Side-chain replacements in a nanobody designed against a Mytilus protein

The target was the reverse transcriptase RNase H-like domain-containing protein from Mytilus, or possibly one domain of it.

Target sequence: MRVIIPGRSFISYLLNIAHSVKELHHHVTLNSSCKNDLLLWHKFLDQWNGISFFIDDNIVNASDFDLYTDAASTVGFGGYFKNRWFQALWPVEMKLDTELSLSMAYMELYPIVIAAIIWGNEWSGNRILFHCDNMATVLIIKKGRSKSLEIMRLMRRLTWCSAKYNVIIYATHVAGKCNTIADALSRLQMDRSRQLCPTASVEPCHCPPHSEILWN

Starting nanobody, numbered sequentially along the chain: QVQLVESGGGVVQPGRSLRLSCAASGSISSIVVMGWYRQAPGKQRELVASIYIESGIKNYADSVKGRFTISRDNSKNTMYLQMNSLKPEDTAVYYCYAHSLETDSSGNPVVDLYWGQGTQVTVSS

A model of the two together, with the target as the first chain:
């Protein structure tokens, strides 16, 4: 059994806090962010059954399920999985911060995290292949890390979903011309999306609010 | 150009109800989403509820689910927020907002954001 530790960035963060408290031996007041991270670590350990969540012979041999997502930087994002779909405009909160310029990699990663929140429970015991037309995003998912603090907040959320649902997550590059359903959804082009996939469900899946993406 | 006018704010006791209204005028055919944000003193502006015009999908903040209902009257281009079982924590300025899907001069899609002026809701004993 081969073990890869998902959530390495999350575990590293908690270990740094633990070393800081251990070395001081004094009254240390944890801020609310540190308390929240410790609570998430506790939940992770309670759910971990001592069997690898990350690479399991059964999971590695399971059939891949294909996830398609896309982002349109001036409009929104969308996702498609087994005839079910979601689409949304970018949260207003992301536009209110005029001093923050979000990268394309962040915008492409956002719908992947949304999909994991919406459908992750259904993915348990399977491999989920993310088809993404942004190579920077593919590499971030593959390595599990980024120097961007904002991207790492999304990656920690994605890694938590992977651990919680016992899912192997892969990403691969797809040319934008081959991601037509997700592109149409990201632009709110409903007539186009219906023509491209007439068997898709009548009702979309609800996207969680931005506050749920950031662990609150 | 889209203009949004809110009404219905006021002072009420806990447990009572209010209904906010938002009338849209101008280039309303391009509106794809309408909804409400609120901002309490010293806090960030937060989403309360939204509705996607074409799909009819409604979204609610967890803090208001089951108590608030968003709806829209297509004939009057008016959106409503029914606020039941109000709590002191609901005290805030409530802003109507709308997204319009438009095309820039280069033919690229772009979403514009419009806000109302806000209406005060105060819940106190």

All structures and binding outcomes described here were computed rather than measured.

1. With Y52->V in the binder's CDR2, the modelled interface deteriorated sharply. Y52 had packed against target A88 and hydrogen-bonded to the backbone of target L89. Valine is shorter and has no polar group, but the variant could not be placed reliably on the target, so the cause remained uncertain. The starting design remained the parent sequence.

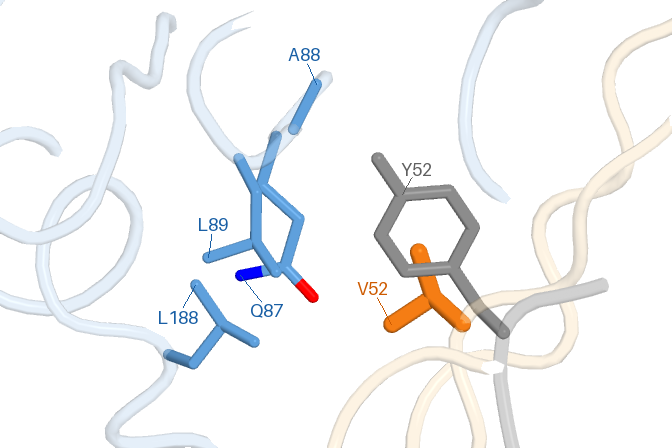
Y52->V beside target A88, L89 and L188, with the old side chain in gray, the new one in orange and target residues in blue. Here and below, any dashes link polar atoms that lie close in one sampled model; the text counts only contacts that most of the models share.

2. N108->R + V111->G, both in CDR3, caused a large deterioration, and the pair was dropped. N108 had made no stable contact, whereas V111 had formed a backbone-to-backbone hydrogen bond with target T74 and touched target V75 and L89. No dependable pose emerged. Glycine may have loosened the loop, although the added arginine could also have been responsible.

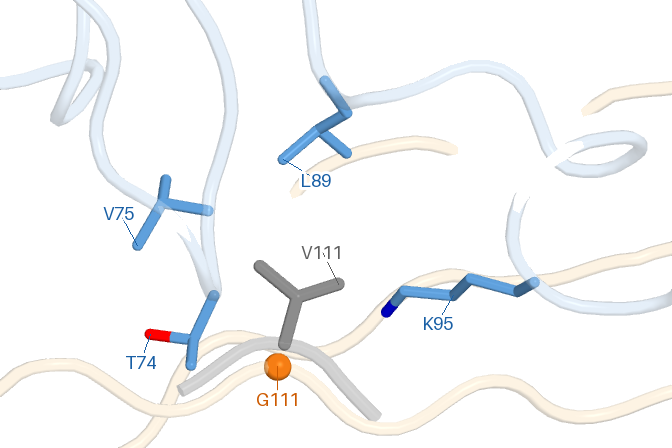
V111->G near target T74, V75 and L89.

3. Y52->S + E54->Q left the modelled interface essentially unchanged, and the parent sequence was retained. Neither new CDR2 residue held a contact. The interactions of Y52 with target A88 and L89 disappeared, as did packing of E54 on target M190 and of binder L101 on target V75. Removing the negative charge near target D191 may have offset these losses. Tyrosine at position 52 was therefore not indispensable.

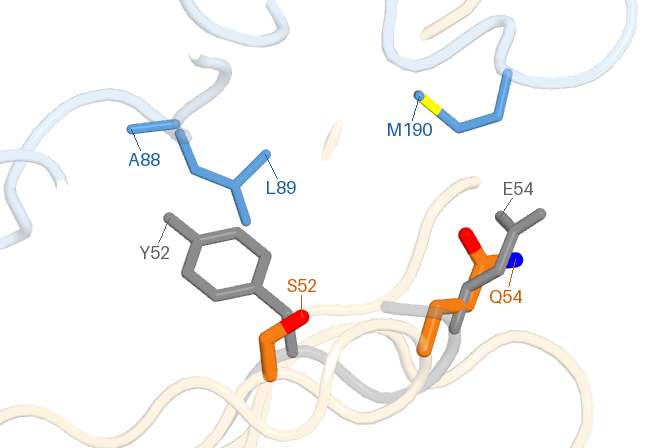
Y52->S + E54->Q with target A88, L89 and M190.

4. Under V32->F + Y52->K, the modelled interface deteriorated greatly. V32 in CDR1 had rested against target L188. The replacements added a bulky ring there and put a charge where Y52 had met target A88 and L89. Either may have been poorly accommodated, but the pose was too uncertain to tell, and neither was kept.

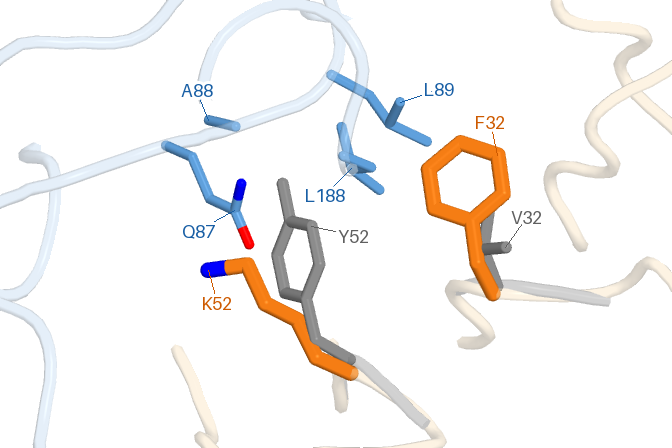
V32->F + Y52->K laid onto the parent's pose, near target A88, L89 and L188.

5. N59->T + H99->V made the modelled interface deteriorate and was discarded. N59 in CDR2 had only grazed target H206 and C207, while H99 in CDR3 had packed on target L89. The variant had no reliable pose. Valine lacks histidine's reach and hydrogen-bonding capacity, though its effect was not separated from that of threonine.

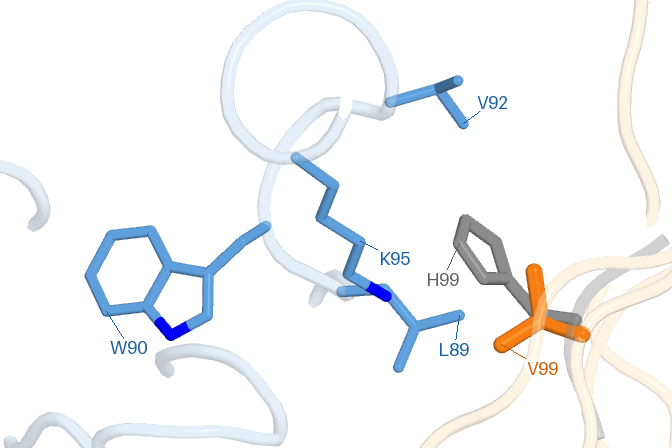
H99->V with target L89, W90, V92 and K95.

6. With V111->A, the modelled interface improved, and this variant became the parent sequence. Alanine kept the backbone hydrogen bond with target T74 but gave up packing on target V75 and L89. Binder P109 gained contact with target R187, while binder V32 and E54 lost theirs with target L188 and M190. The smaller side chain may have let CDR3 settle more favorably, suggesting that the backbone mattered more here than hydrophobic bulk.

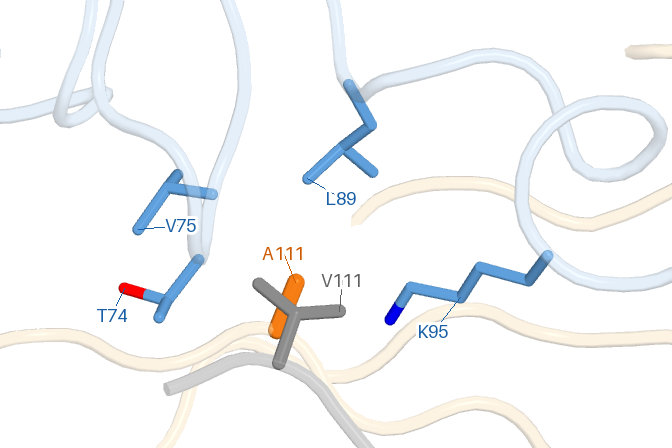
V111->A beside target T74, V75 and L89.

7. Y52->L + N59->W produced a large deterioration and was not carried forward. In the parent sequence, Y52 hydrogen-bonded to the backbone of target L89, and N59 now hydrogen-bonded to target H206. Leucine cannot make such a side-chain bond, and tryptophan is much larger than asparagine. Both were plausible causes, with no trustworthy pose to distinguish them.

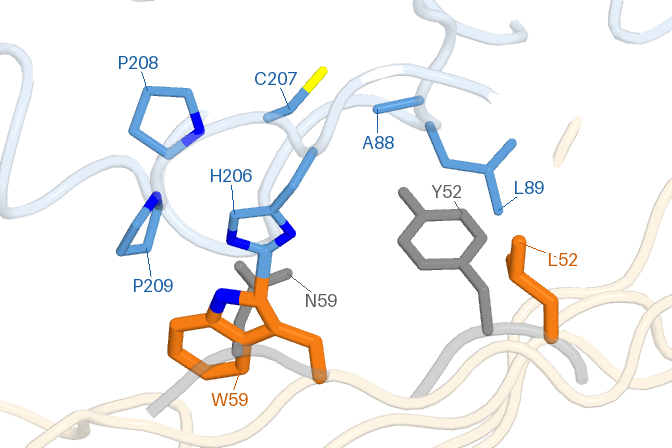
Y52->L + N59->W with target A88, L89 and H206 to P209.

8. After K58->L + L113->Y, the modelled interface deteriorated markedly, so the parent sequence stood. K58 in CDR2 had been in marginal contact with target H206, and L113 in CDR3 had packed on target V92. Tyrosine may have fitted that hydrophobic site less well than leucine, but the binding position was unresolved and the lysine replacement may have contributed.

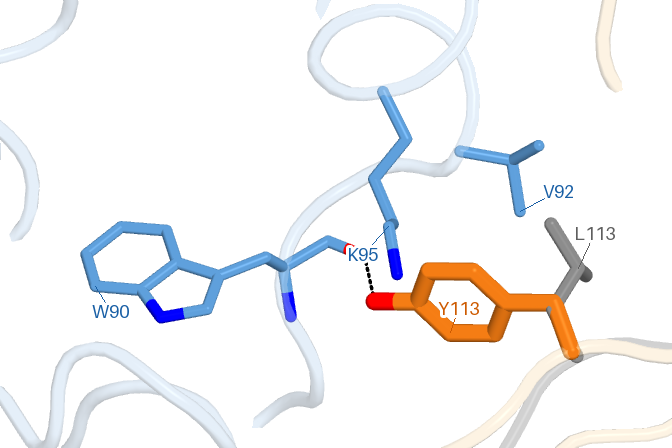
L113->Y near target W90, V92 and K95.

9. V33->M + E54->R improved the modelled interface, and both replacements entered the parent sequence. M33 in CDR1 packed on target L89, as valine had, and position 54 had no stable contact before or after. The contacts thus did not explain the gain. Methionine's flexibility or a longer-range effect of the charge reversal may have helped, since E54 had lain near the acidic target D191 in the starting design.

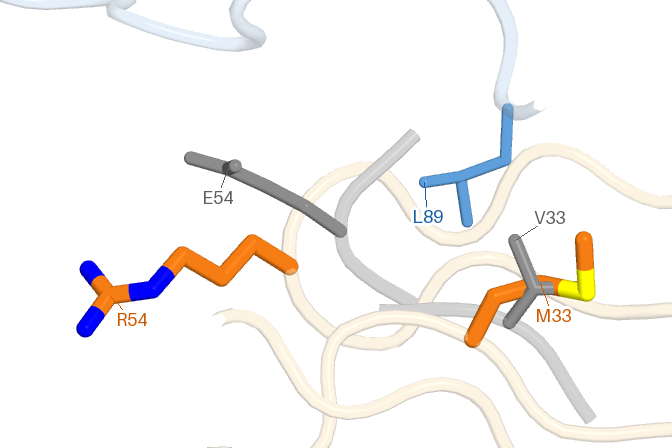
V33->M + E54->R, shown with target L89.

10. V110->N in CDR3 made no appreciable difference to the modelled interface and was not adopted. Valine had packed on target T74, whereas the polar asparagine only brushed target T74 and V75. That packing apparently contributed little.

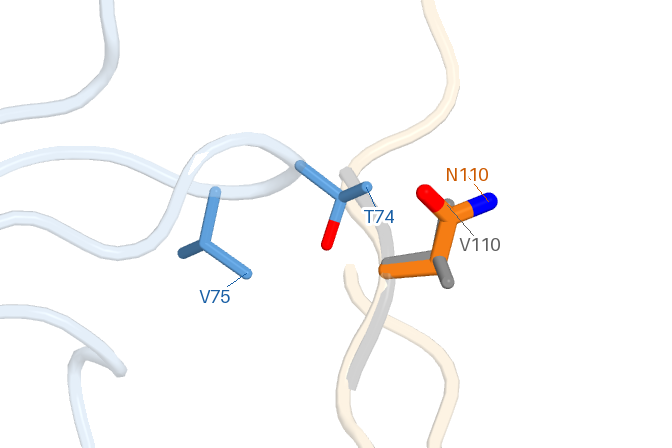
V110->N beside target T74 and V75.

11. Y52->R + L113->T led to a steep deterioration and was set aside. Y52 had packed on target L89 and bonded to its backbone, and L113 had rested on target V92. A charged residue and a short polar one may have suited these hydrophobic partners poorly, although the model gave no firm placement.

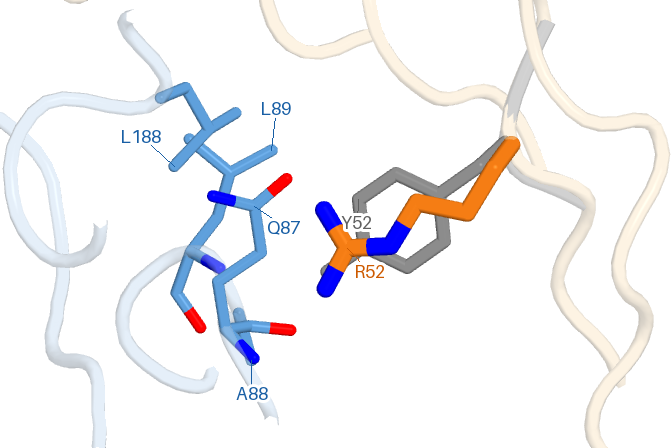
Y52->R laid onto the parent's pose, near target A88, L89 and L188.

12. With V32->F + L101->R, the modelled interface deteriorated severely, and the parent sequence was kept. V32 had lightly touched target L89 and L188, while L101 in CDR3 had packed on target V75. Arginine brought a positive charge to a nonpolar contact, and phenylalanine may again have been too large. The unresolved pose left both explanations open.

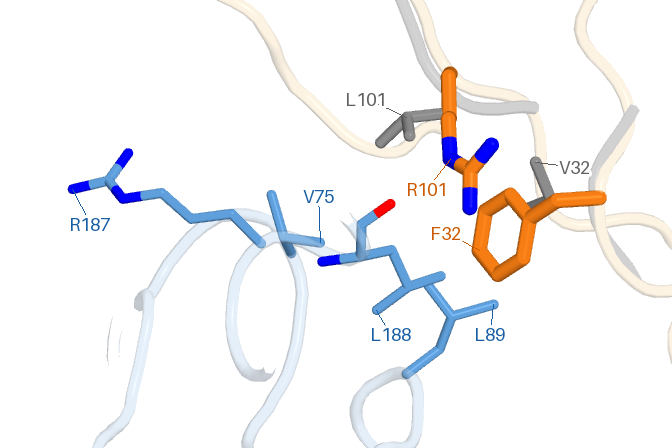
V32->F + L101->R laid onto the parent's pose, with target V75, L89, R187 and L188.

13. For V110->I, the modelled interface was about the same, and valine was retained. Isoleucine packed on target T74 just as valine had. Together with variant 10, this suggested a position tolerant of modest changes in size and polarity.

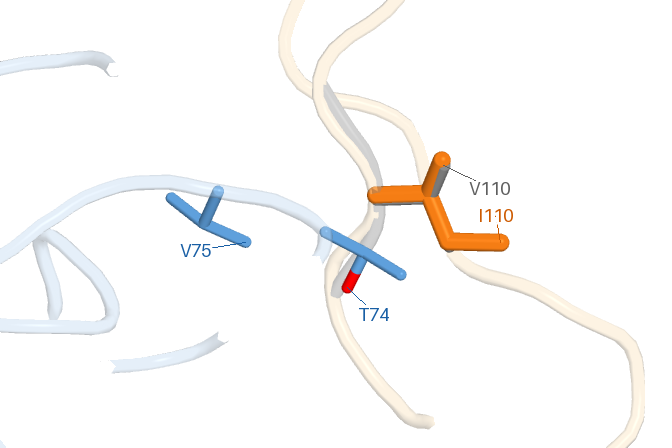
V110->I beside target T74 and V75.

14. I57->L + L101->D brought a large deterioration and was rejected. I57 in CDR2 had packed on target P204, and L101 on target V75. No convincing pose was obtained. Placing a carboxylate against target V75 was the more drastic chemical change, but the altered branching at position 57 could not be excluded.

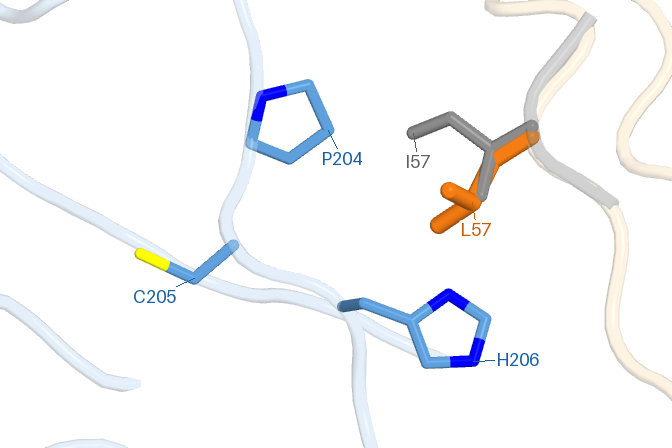
I57->L with target P204, C205 and H206.

15. Following Y52->H + L113->M, the modelled interface deteriorated strongly, and neither replacement was kept. Histidine preserved a ring where Y52 had met target L89, and methionine preserved hydrophobicity where L113 had met target V92. Even so, the variant could not be positioned reliably, hinting that exact shape mattered at one or both sites.

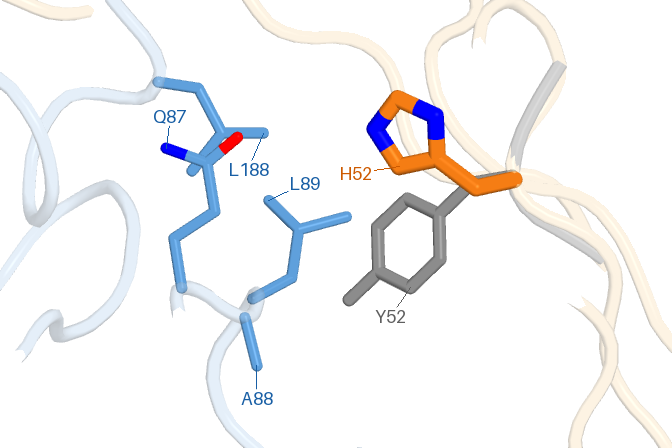
Y52->H laid onto the parent's pose, near target A88, L89 and L188.

16. I57->L + P109->F caused the modelled interface to deteriorate, leaving the parent sequence in place. L57 kept contact with target P204 and added target H206. F109 in CDR3 retained the backbone hydrogen bond to target T74, but packed on target Q189 instead of V75 and R187. Binder V32 and Y52 gained target L188, and binder R54 gained target M190, while binder N59 lost its hydrogen bond to target H206. The new packing apparently did not compensate for the lost contacts or, perhaps, for proline's rigidity.

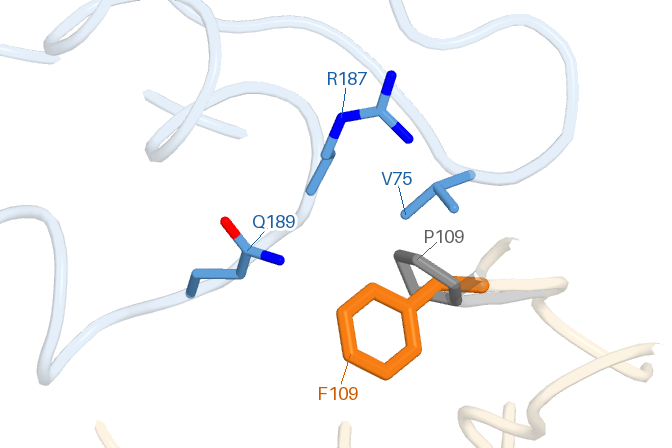
P109->F with target V75, R187 and Q189.

17. With Y97->V + H99->Q in CDR3, the modelled interface improved greatly, and both replacements were kept. Q99 maintained histidine's packing on target L89 and added hydrogen bonds to target K95 and the backbone of target W90. V97 scarcely reached target V92, on which tyrosine had packed. Binder V32 gained packing on target L89 as binder M33 lost it, and binder Y52 and I57 regained target A88 and H206, respectively. The flexible glutamine amide offered a plausible explanation, though removing the tyrosine ring may also have helped.

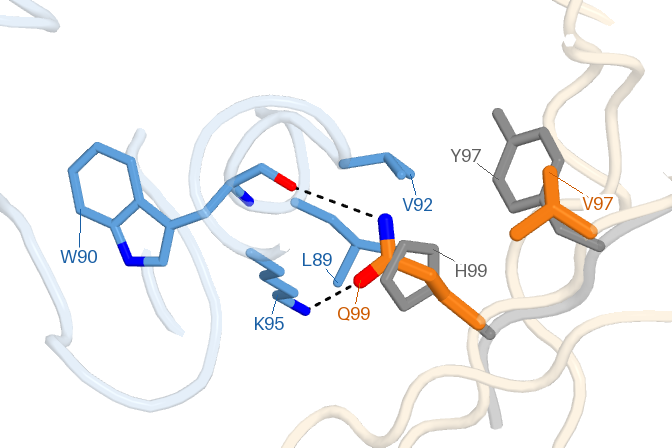
Y97->V + H99->Q with target L89, W90, V92 and K95.

Variant 17 was the best design overall. It carried V33->M + E54->R + Y97->V + H99->Q + V111->A, and its confidently modelled interface was greatly improved over that of the starting design.

Final sequence: QVQLVESGGGVVQPGRSLRLSCAASGSISSIVMMGWYRQAPGKQRELVASIYIRSGIKNYADSVKGRFTISRDNSKNTMYLQMNSLKPEDTAVYYCVAQSLETDSSGNPVADLYWGQGTQVTVSS

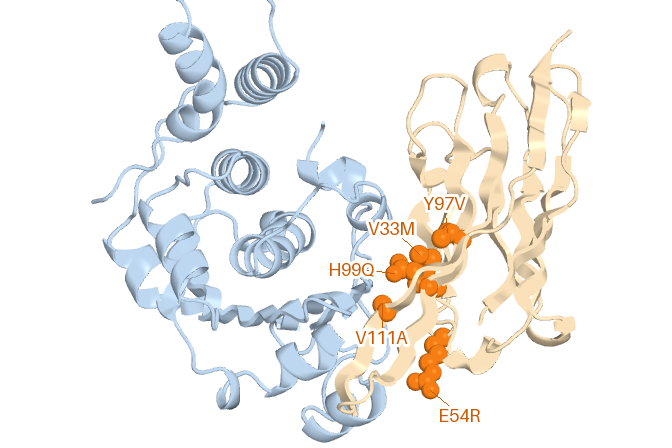
The final complex, with the target in pale blue, the binder in pale orange and side chains that differ from the start as orange spheres.

The predictions favored hydrophobic packing on this target, combined with hydrogen bonds to its exposed backbone. Target L89 was surrounded by binder V32, Y52 and Q99, with Y52 bonding to its backbone and Q99 to target W90 and K95. Target V92 was covered by binder Y37, L113 and W115, and Y37 also bonded to target E93. The backbones of binder P109 and A111 held target T74, while binder L101 and P109 packed on target V75. In CDR2, binder S55 and I57 met target P204, and binder N59 and the backbone of K58 bonded to target H206.

The favored side chains were alanine at binder position 111, proline at 109, leucine at 101 and 113, and a neutral amide at 99 together with valine at 97. Position 110 was permissive. Tyrosine was the safest choice at 52, where only serine, paired with E54->Q, was tolerated in its place. The predictions disfavored valine at 52 and, with less certainty because they were tested only in pairs, phenylalanine at 32 or 109, tryptophan at 59, a charge at 101 and glycine at 111.